# Minibinder variants against a WYL domain-containing protein

Target, a WYL domain-containing protein from Hyphomicrobiales: MRQLYGTRGFLAWLDERARGQEPSSIDSDTTPLEQIDDLFYRYVAGRTLTHRREFRCVKVEKNPVWEFKTPDVRIFGWFPMKDCFVAVYGDSADRVKDHDLYRGYRLEVRRIRREMGVEESLYGEGSVPNDVLSP

Starting minibinder: MEVKLTPEEQKEFEKIAKEIKELFGEEVRPSTKEEALSNKEGLIVFIYTSKGKTFYLDFVPKN

In silico complex, binder last:
């Protein structure tokens, strides 16, 4: 059983995309919002996700930031514990890749996590898939 | 209560509220999407459940 939480910033980003009627990319038959909904549904249902294609550790470090991925979307956050994800930022995959925003989002997630004041044990450890998701 | 929940949704929300209290130290009640968007910056304001339902959260003020 997996849990997905979202911050106000992430919800505001989702809401903005829903209002904007996003176009589907040439590489996908679904809109970015449909891609997110499908990924999140499979995540919370405990389905196996594909490492690198659908999620990855942004940088190997003690309390790493993770990203979820769809063809058109990148979602940055962290796992306070295995099978529990807090989504903090979302952006288009093209924008993240074209402007190399990975480090910036990683640093922002780490800042927000610190500002939330959660206990350090809830920063999460481990940089391999089994550290954050059950098989 | 500002938001109406079915009996099943109420039970599910009570479980969620307990988990949020344990994880983040906050008490929450059900809210709407629009109220959740009005909350201040980096607070947790929604959860997507294993049943595919989204609950929006409003924080109960502490004394």
């Amino acid at each position: 059983m997996r849990q997905l939480y979202g911050t106000r910033g992430f919800l505001a980003w989702l809401d903005e995309r829903a209002r904007g009627q996003e176009p589907s990319s040439i590489d996908s038959d679904t809109t970015p919002l449909e891609q997110i909904d499908d990924l999140f549904y499979r995540y919370v249902a405990g389905r196996t996700l594909t490492h690198r294609r659908e999620f990855r550790c942004v940088k190997v470090e003690k309390n790493p930031v993770w990203e979820f991925k769809t063809p058109d979307v990148r979602i940055f956050g962290w796992f306070p514990m295995k099978d529990c994800f807090v989504a903090v930022y979302g952006d288009s995959a093209d924008r993240v890749k074209d402007h190399d925003l990975y480090r910036g989002y990683r640093l922002e997630v780490r800042r927000i996590r610190r500002e939330m004041g959660v206990e350090e044990s809830l920063y999460g450890e481990g940089s391999v898939p089994n550290d954050v998701l059950s098989p | 209560m500002e938001v109406k929940l079915t009996p099943e949704e109420q039970k599910e929300f009570e479980k969620i509220a307990k988990e949020i209290k344990e994880l983040f130290g906050e008490e929450v009640r059900p809210s709407t999407k629009e109220e959740a968007l009005s909350n201040k910056e980096g607070l947790i304001v929604f959860i997507y459940t294993s049943k595919g339902k989204t609950f929006y959260l409003d924080f109960v003020p502490k004394n």

All structures and binding changes here are computed predictions, and none has been confirmed by measurement.

## Phe46His

How does Phe46His affect the binder's grip on the target? Predicted binding strength decreases. Phe46, on the binder's second strand, makes a backbone hydrogen bond with target Gly6 and rests against Gly6, Phe10 and Leu11. With histidine, the complex cannot be modelled reliably, perhaps because a polar ring suits this greasy patch poorly. The starting design remains the current lead.

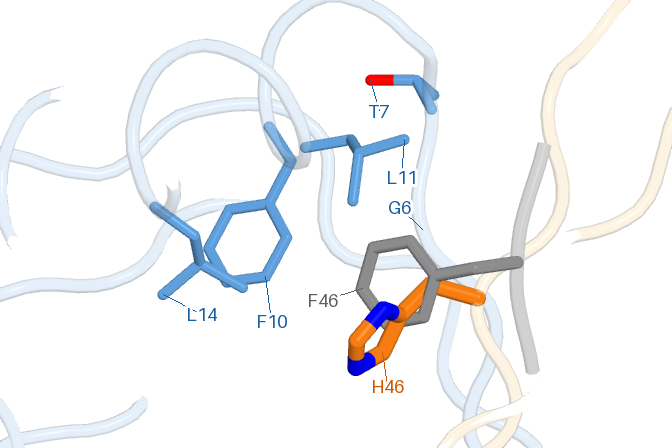
Phe46His beside target Gly6, Phe10 and Leu11, with the old side chain gray, the new one orange and target residues blue. The close-ups each come from a single predicted structure, whose polar contacts are dashed; the text goes by what most predictions agree on, which may be fewer bonds.

## Phe46Ile

What does Phe46Ile mean for binding? Modelled binding is essentially unaltered, so Phe46 stays. Isoleucine keeps the contacts with target Gly6 but not Phe10 or Leu11, while binder Tyr48 and Ser50 lose touch with target Val44. The contacts do not explain why these losses cost so little.

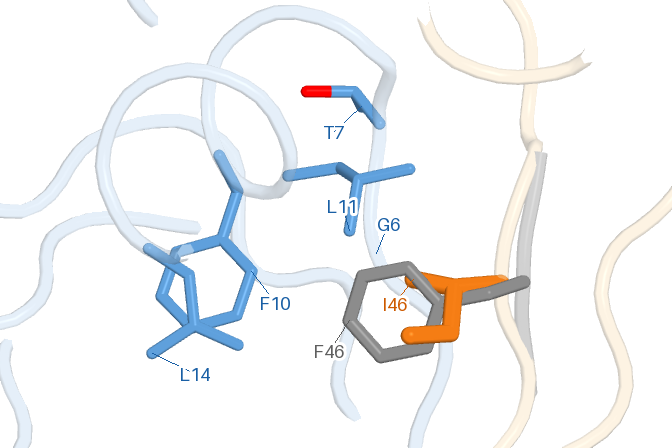
Phe46Ile with target Gly6, Phe10 and Leu11.

## Leu43Glu

Does Leu43Glu undermine what the current lead does well? No, it is predicted to build on it, and this variant becomes the current lead. In this binder loop, leucine offers only a backbone hydrogen bond to target Arg8. Glutamate keeps that bond, adds a salt bridge to Arg8 and lies against target Thr7, Ile112 and Met116. The backbone of binder Gly42 also bonds to Arg8. Pairing opposite charges plausibly contributes to the gain.

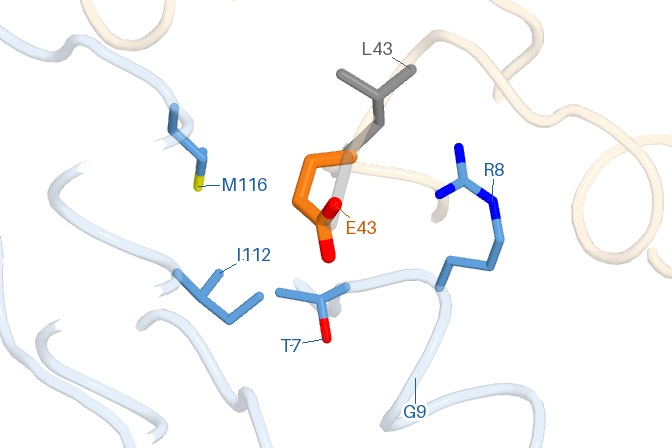
Leu43Glu among target Thr7, Arg8, Ile112 and Met116.

## Phe46Gln

Does Phe46Gln help or harm? It harms predicted binding and is dropped. In the current lead, Phe46 reaches Phe10, Leu11 and Leu14 on a target helix. Glutamine loses all three and holds only target Gly6, and binder Glu19 loses its hydrogen bond to target Gln3. A polar amide seems a poor match for this hydrophobic surface.

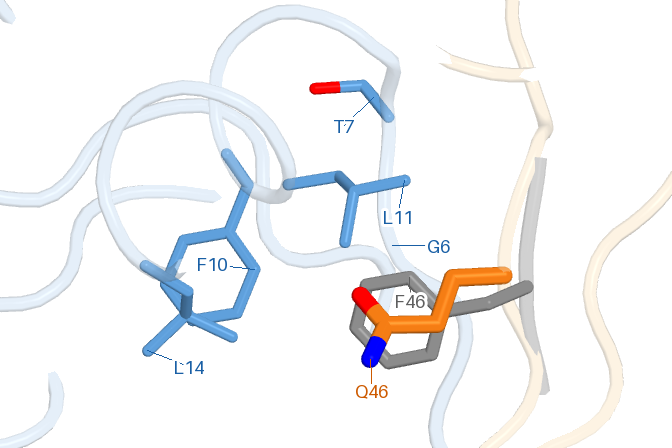
Phe46Gln near target Gly6, Phe10, Leu11 and Leu14.

## Ile44Lys

Is Ile44Lys an improvement or a liability? It is a severe liability in the predictions, so Ile44 stays. This binder loop residue sits against target Tyr5 and Met116. The lysine variant yields no dependable binding arrangement, so its contacts are unknown, but a charge is probably costly in such nonpolar surroundings.

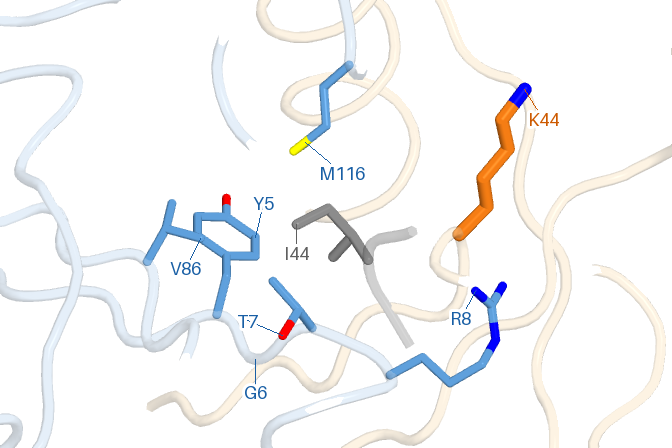
Ile44Lys laid onto the earlier design's pose, with target Tyr5, Val86 and Met116.

## Ile20Trp and Glu43Tyr

What impact do Ile20Trp and Glu43Tyr have together? Computed binding strength decreases, and neither is kept. On the binder's first helix, tryptophan touches target Tyr5 as isoleucine does. Binder Tyr43 gains a hydrogen bond to target Glu115 but gives up the Arg8 salt bridge, while binder Phe24 loses target Tyr5 and Val86. Crowding or the missing charge could be responsible, but this variant cannot separate the mutations.

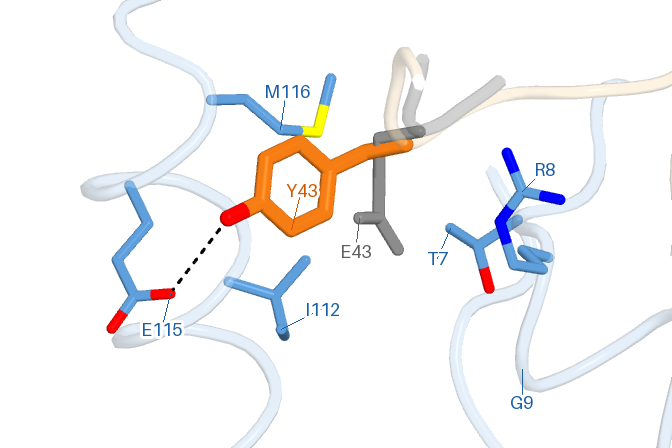
Glu43Tyr with target Arg8, Ile112, Glu115 and Met116.

## Glu41Tyr

What is the consequence of Glu41Tyr? Predicted binding is about the same, and the current lead stands. At this binder loop position, glutamate and tyrosine both merely graze target Arg8, so the ring apparently finds little to hold. A new hydrogen bond from binder Glu19 to target Tyr5 brings no clear benefit.

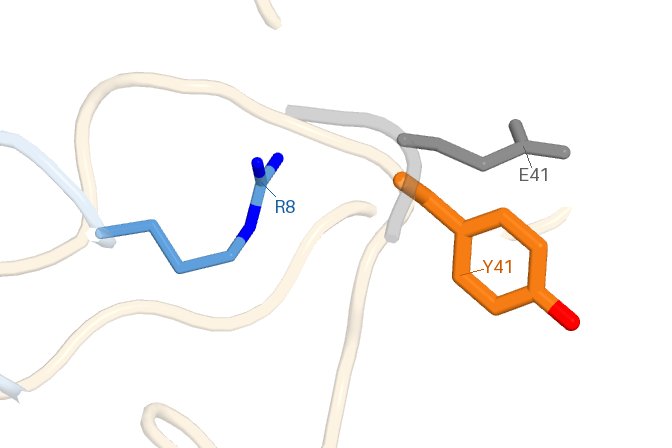
Glu41Tyr beside target Arg8.

## Asn39Asp

Does Asn39Asp weaken the current lead? No, modelled binding keeps pace, though the mutation is not adopted. Asn39, in the same loop, has a backbone hydrogen bond to target Arg8, whereas aspartate hardly meets that residue. The backbone of binder Ala36 picks up a bond to Arg8, which may compensate.

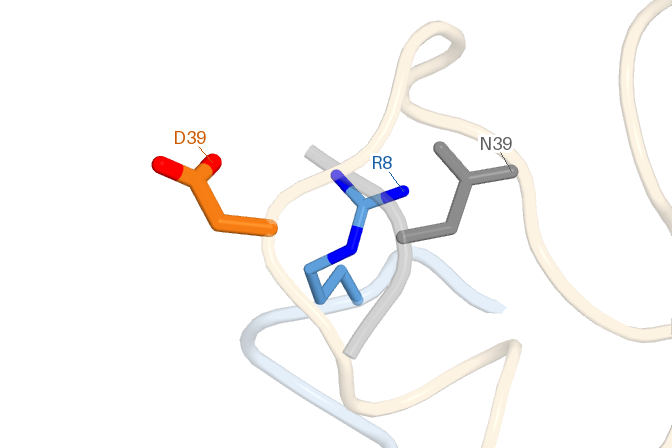
Asn39Asp next to target Arg8.

## Ala36Phe

Is Ala36Phe helpful or harmful? It harms predicted binding badly and is discarded. Ala36, on the binder's second helix, only brushes target Arg8 and Leu11. With phenylalanine, the binder cannot be placed with confidence. The ring may have no room, either against the target or within the binder's own fold.

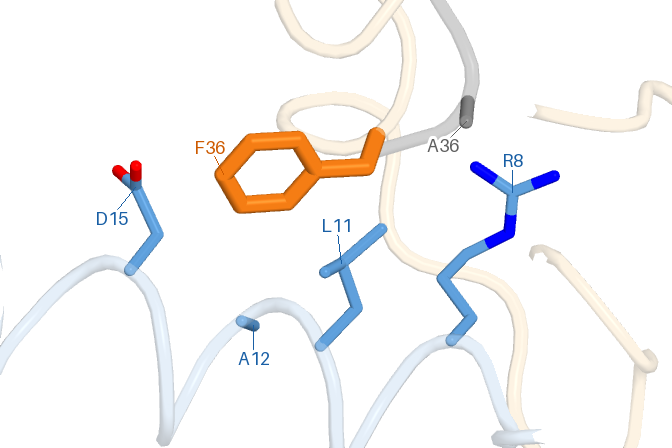
Ala36Phe with target Arg8, Leu11, Ala12 and Asp15.

## Phe46Val

Does Phe46Val improve binding, or is it a liability? It is a predicted liability, so Phe46 remains. Valine keeps the backbone bond to target Gly6 and touches Leu11, but misses Phe10 and Leu14. Binder Glu43 also loses its salt bridge to target Arg8. Since isoleucine is tolerated in the starting design, valine may be just too small, although the backgrounds differ.

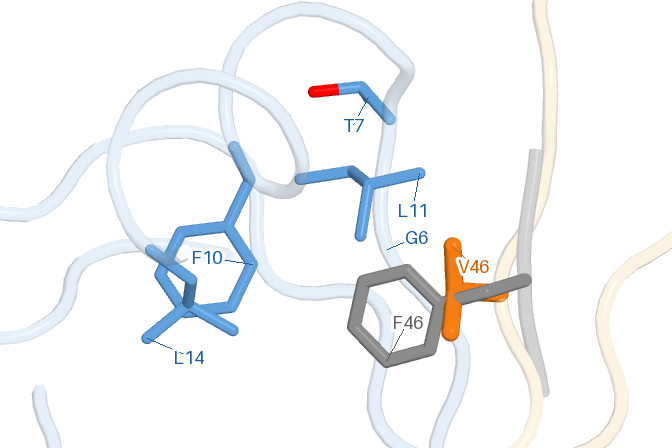
Phe46Val beside target Gly6, Phe10, Leu11 and Leu14.

## Glu41Phe

How does Glu41Phe change binding strength? Computed strength is essentially unaffected, and Glu41 stays. Like glutamate and tyrosine, phenylalanine only skims target Arg8, so its hydrophobic surface appears to go unused. Binder Tyr48 loses contact with target Tyr41 at no evident cost.

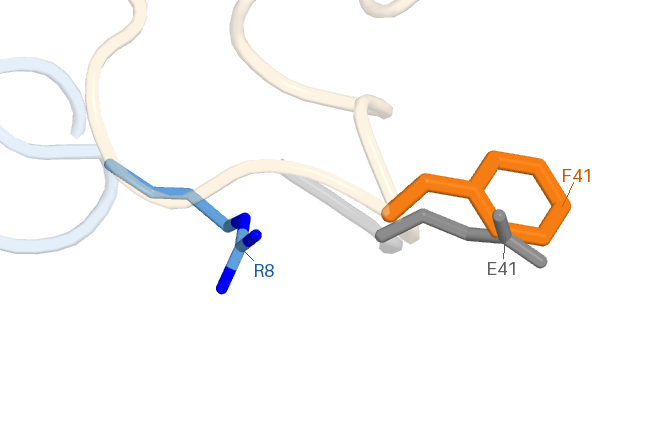
Glu41Phe near target Arg8.

## Ile44Tyr

What follows from Ile44Tyr? Predicted binding is greatly reduced, and the mutation is set aside. Tyrosine gains a backbone hydrogen bond and packing with target Arg8, but abandons isoleucine's partners, Tyr5 and Met116. Binder Phe24 also loses target Val86. Together with the lysine result, this suggests a site suited to a compact, nonpolar side chain.

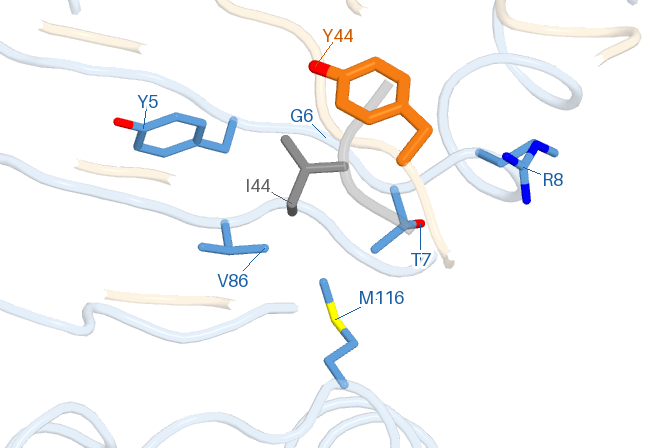
Ile44Tyr among target Tyr5, Arg8, Val86 and Met116.

## Glu41Gln

Does Glu41Gln undercut the current lead? No, it keeps pace in the predictions without replacing it. Glutamine removes the charge while preserving the shape, and contact with target Arg8 stays marginal. In this background, the side chain at binder position 41 seems to matter little.

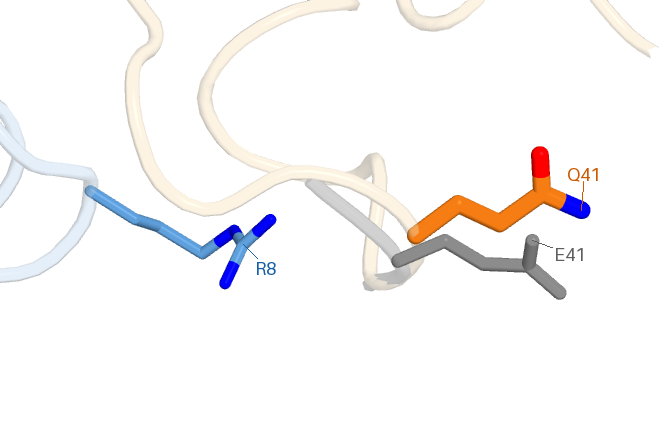
Glu41Gln with target Arg8.

## Phe46Tyr

Does Phe46Tyr help or harm binding? It is predicted to help, and this variant becomes the current lead. Tyrosine preserves phenylalanine's contacts with target Gly6, Phe10, Leu11 and Leu14, and extends to Phe40. Elsewhere, binder Tyr48 gains a hydrogen bond to target Asp37, the binder Glu41 backbone bonds to target Arg8, and binder Glu19 switches its hydrogen bond from target Gln3 to Tyr5. Unlike histidine or glutamine, tyrosine carries its polar group on a large hydrophobic ring, which probably adds reach without sacrificing packing.

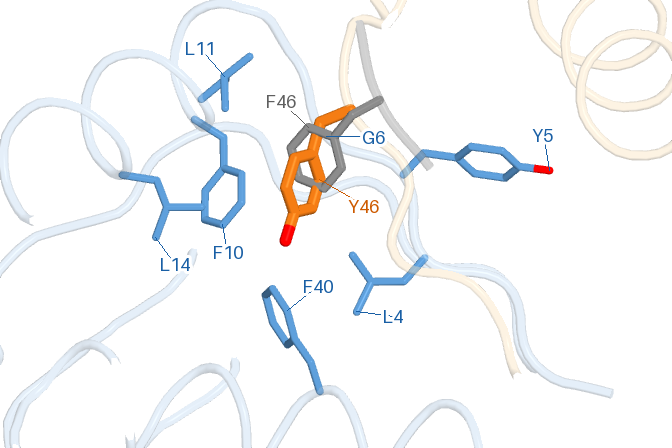
Phe46Tyr among target Gly6, Phe10, Leu11, Leu14 and Phe40.

## Ile47Ala and Ser50Pro

Are Ile47Ala and Ser50Pro together an improvement or a liability? They improve modelled binding, and both join the current lead. On the binder's second strand, Ile47 scarcely meets target Leu4 and Tyr5, whereas alanine settles against Tyr5. In the following loop, proline touches target Met1 as serine does. Binder Glu19 gains packing with target Gln3 and Tyr5, while binder Leu23 and Phe24 lose Tyr5. Alanine may let the strands sit closer, and proline may stiffen the loop, but neither can be credited alone.

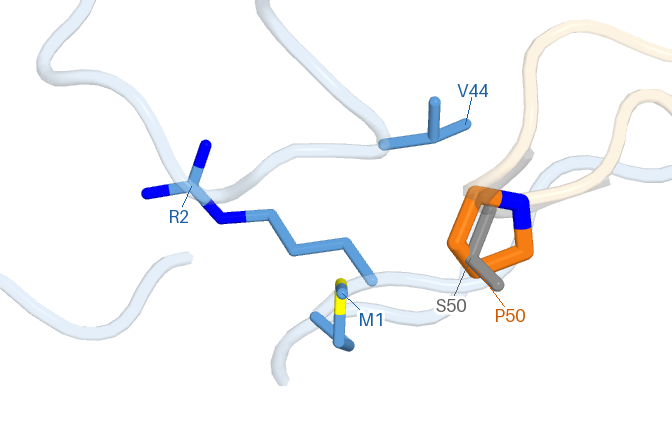
Ser50Pro with target Met1, Arg2 and Val44.

## Ile20Tyr

What does Ile20Tyr do to binding strength? Predicted strength decreases, so Ile20 stays. Both side chains touch target Tyr5, but their neighbours rearrange. Binder Phe24 trades target Val86 and Met116 for Tyr5, binder Ile44 gains Tyr5 and Val86, and binder Glu19 loses its packing against Tyr5. The bulkier ring may disturb how the first helix sits.

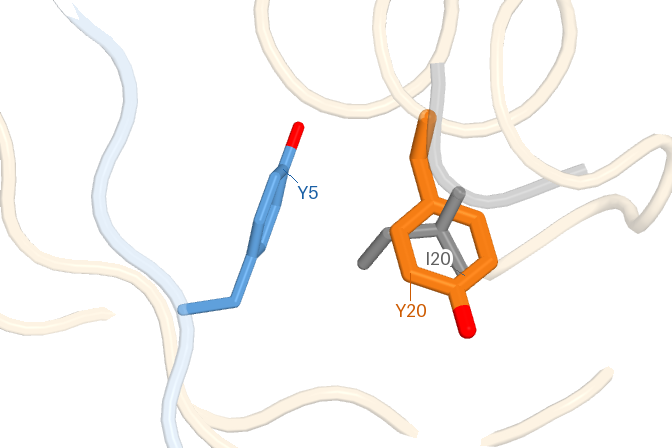
Ile20Tyr beside target Tyr5.

## Leu43Glu, Phe46Tyr, Ile47Ala and Ser50Pro combined

The best design overall carries these four mutations. Its interface is modelled with confidence, and its predicted binding is far better than the starting design's.

Final minibinder: MEVKLTPEEQKEFEKIAKEIKELFGEEVRPSTKEEALSNKEGEIVYAYTPKGKTFYLDFVPKN

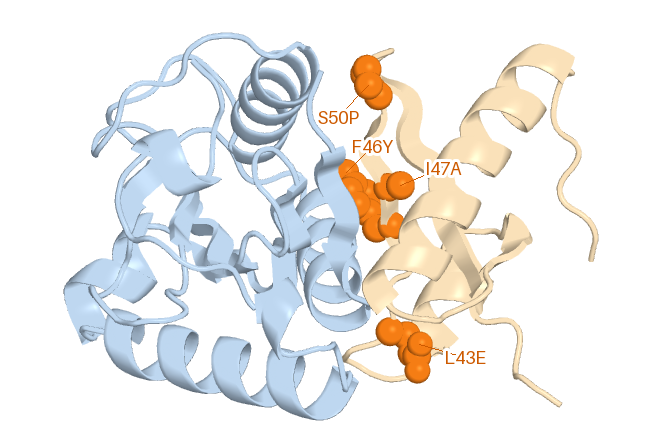
The whole final complex, with the target pale blue, the binder pale orange and side chains that differ from the start as orange spheres.

## What this target wants from a binder

The predictions favor a binder strand whose backbone, at positions 45, 46 and 48, pairs with target Gly6 and Leu4. Binder position 46 does best with tyrosine, which spans target Phe10, Leu11, Leu14 and Phe40. Isoleucine roughly matches phenylalanine there, while histidine, glutamine and valine fare worse. Alanine at 47 and proline at 50 are favored as a pair.

Around that strand, the predictions prefer isoleucine at binder positions 20 and 44, near target Tyr5 and Met116. Glutamate is favored at 43, although the final model retains only its backbone bond to target Arg8. Binder position 41 tolerates substitution earlier, yet in the final model Glu41 forms a salt bridge with target Arg111 and a hydrogen bond with Tyr89, so that freedom may not carry over.

Other contacts come from positions never varied: binder Tyr48 meets target Asp37, Phe40 and Tyr41, binder Leu23, Phe24 and Leu37 supply hydrophobic packing, and binder Lys33 pairs with target Asp15. The changes most worth avoiding, given their large predicted losses, are lysine or tyrosine at binder position 44 and phenylalanine in place of the small Ala36.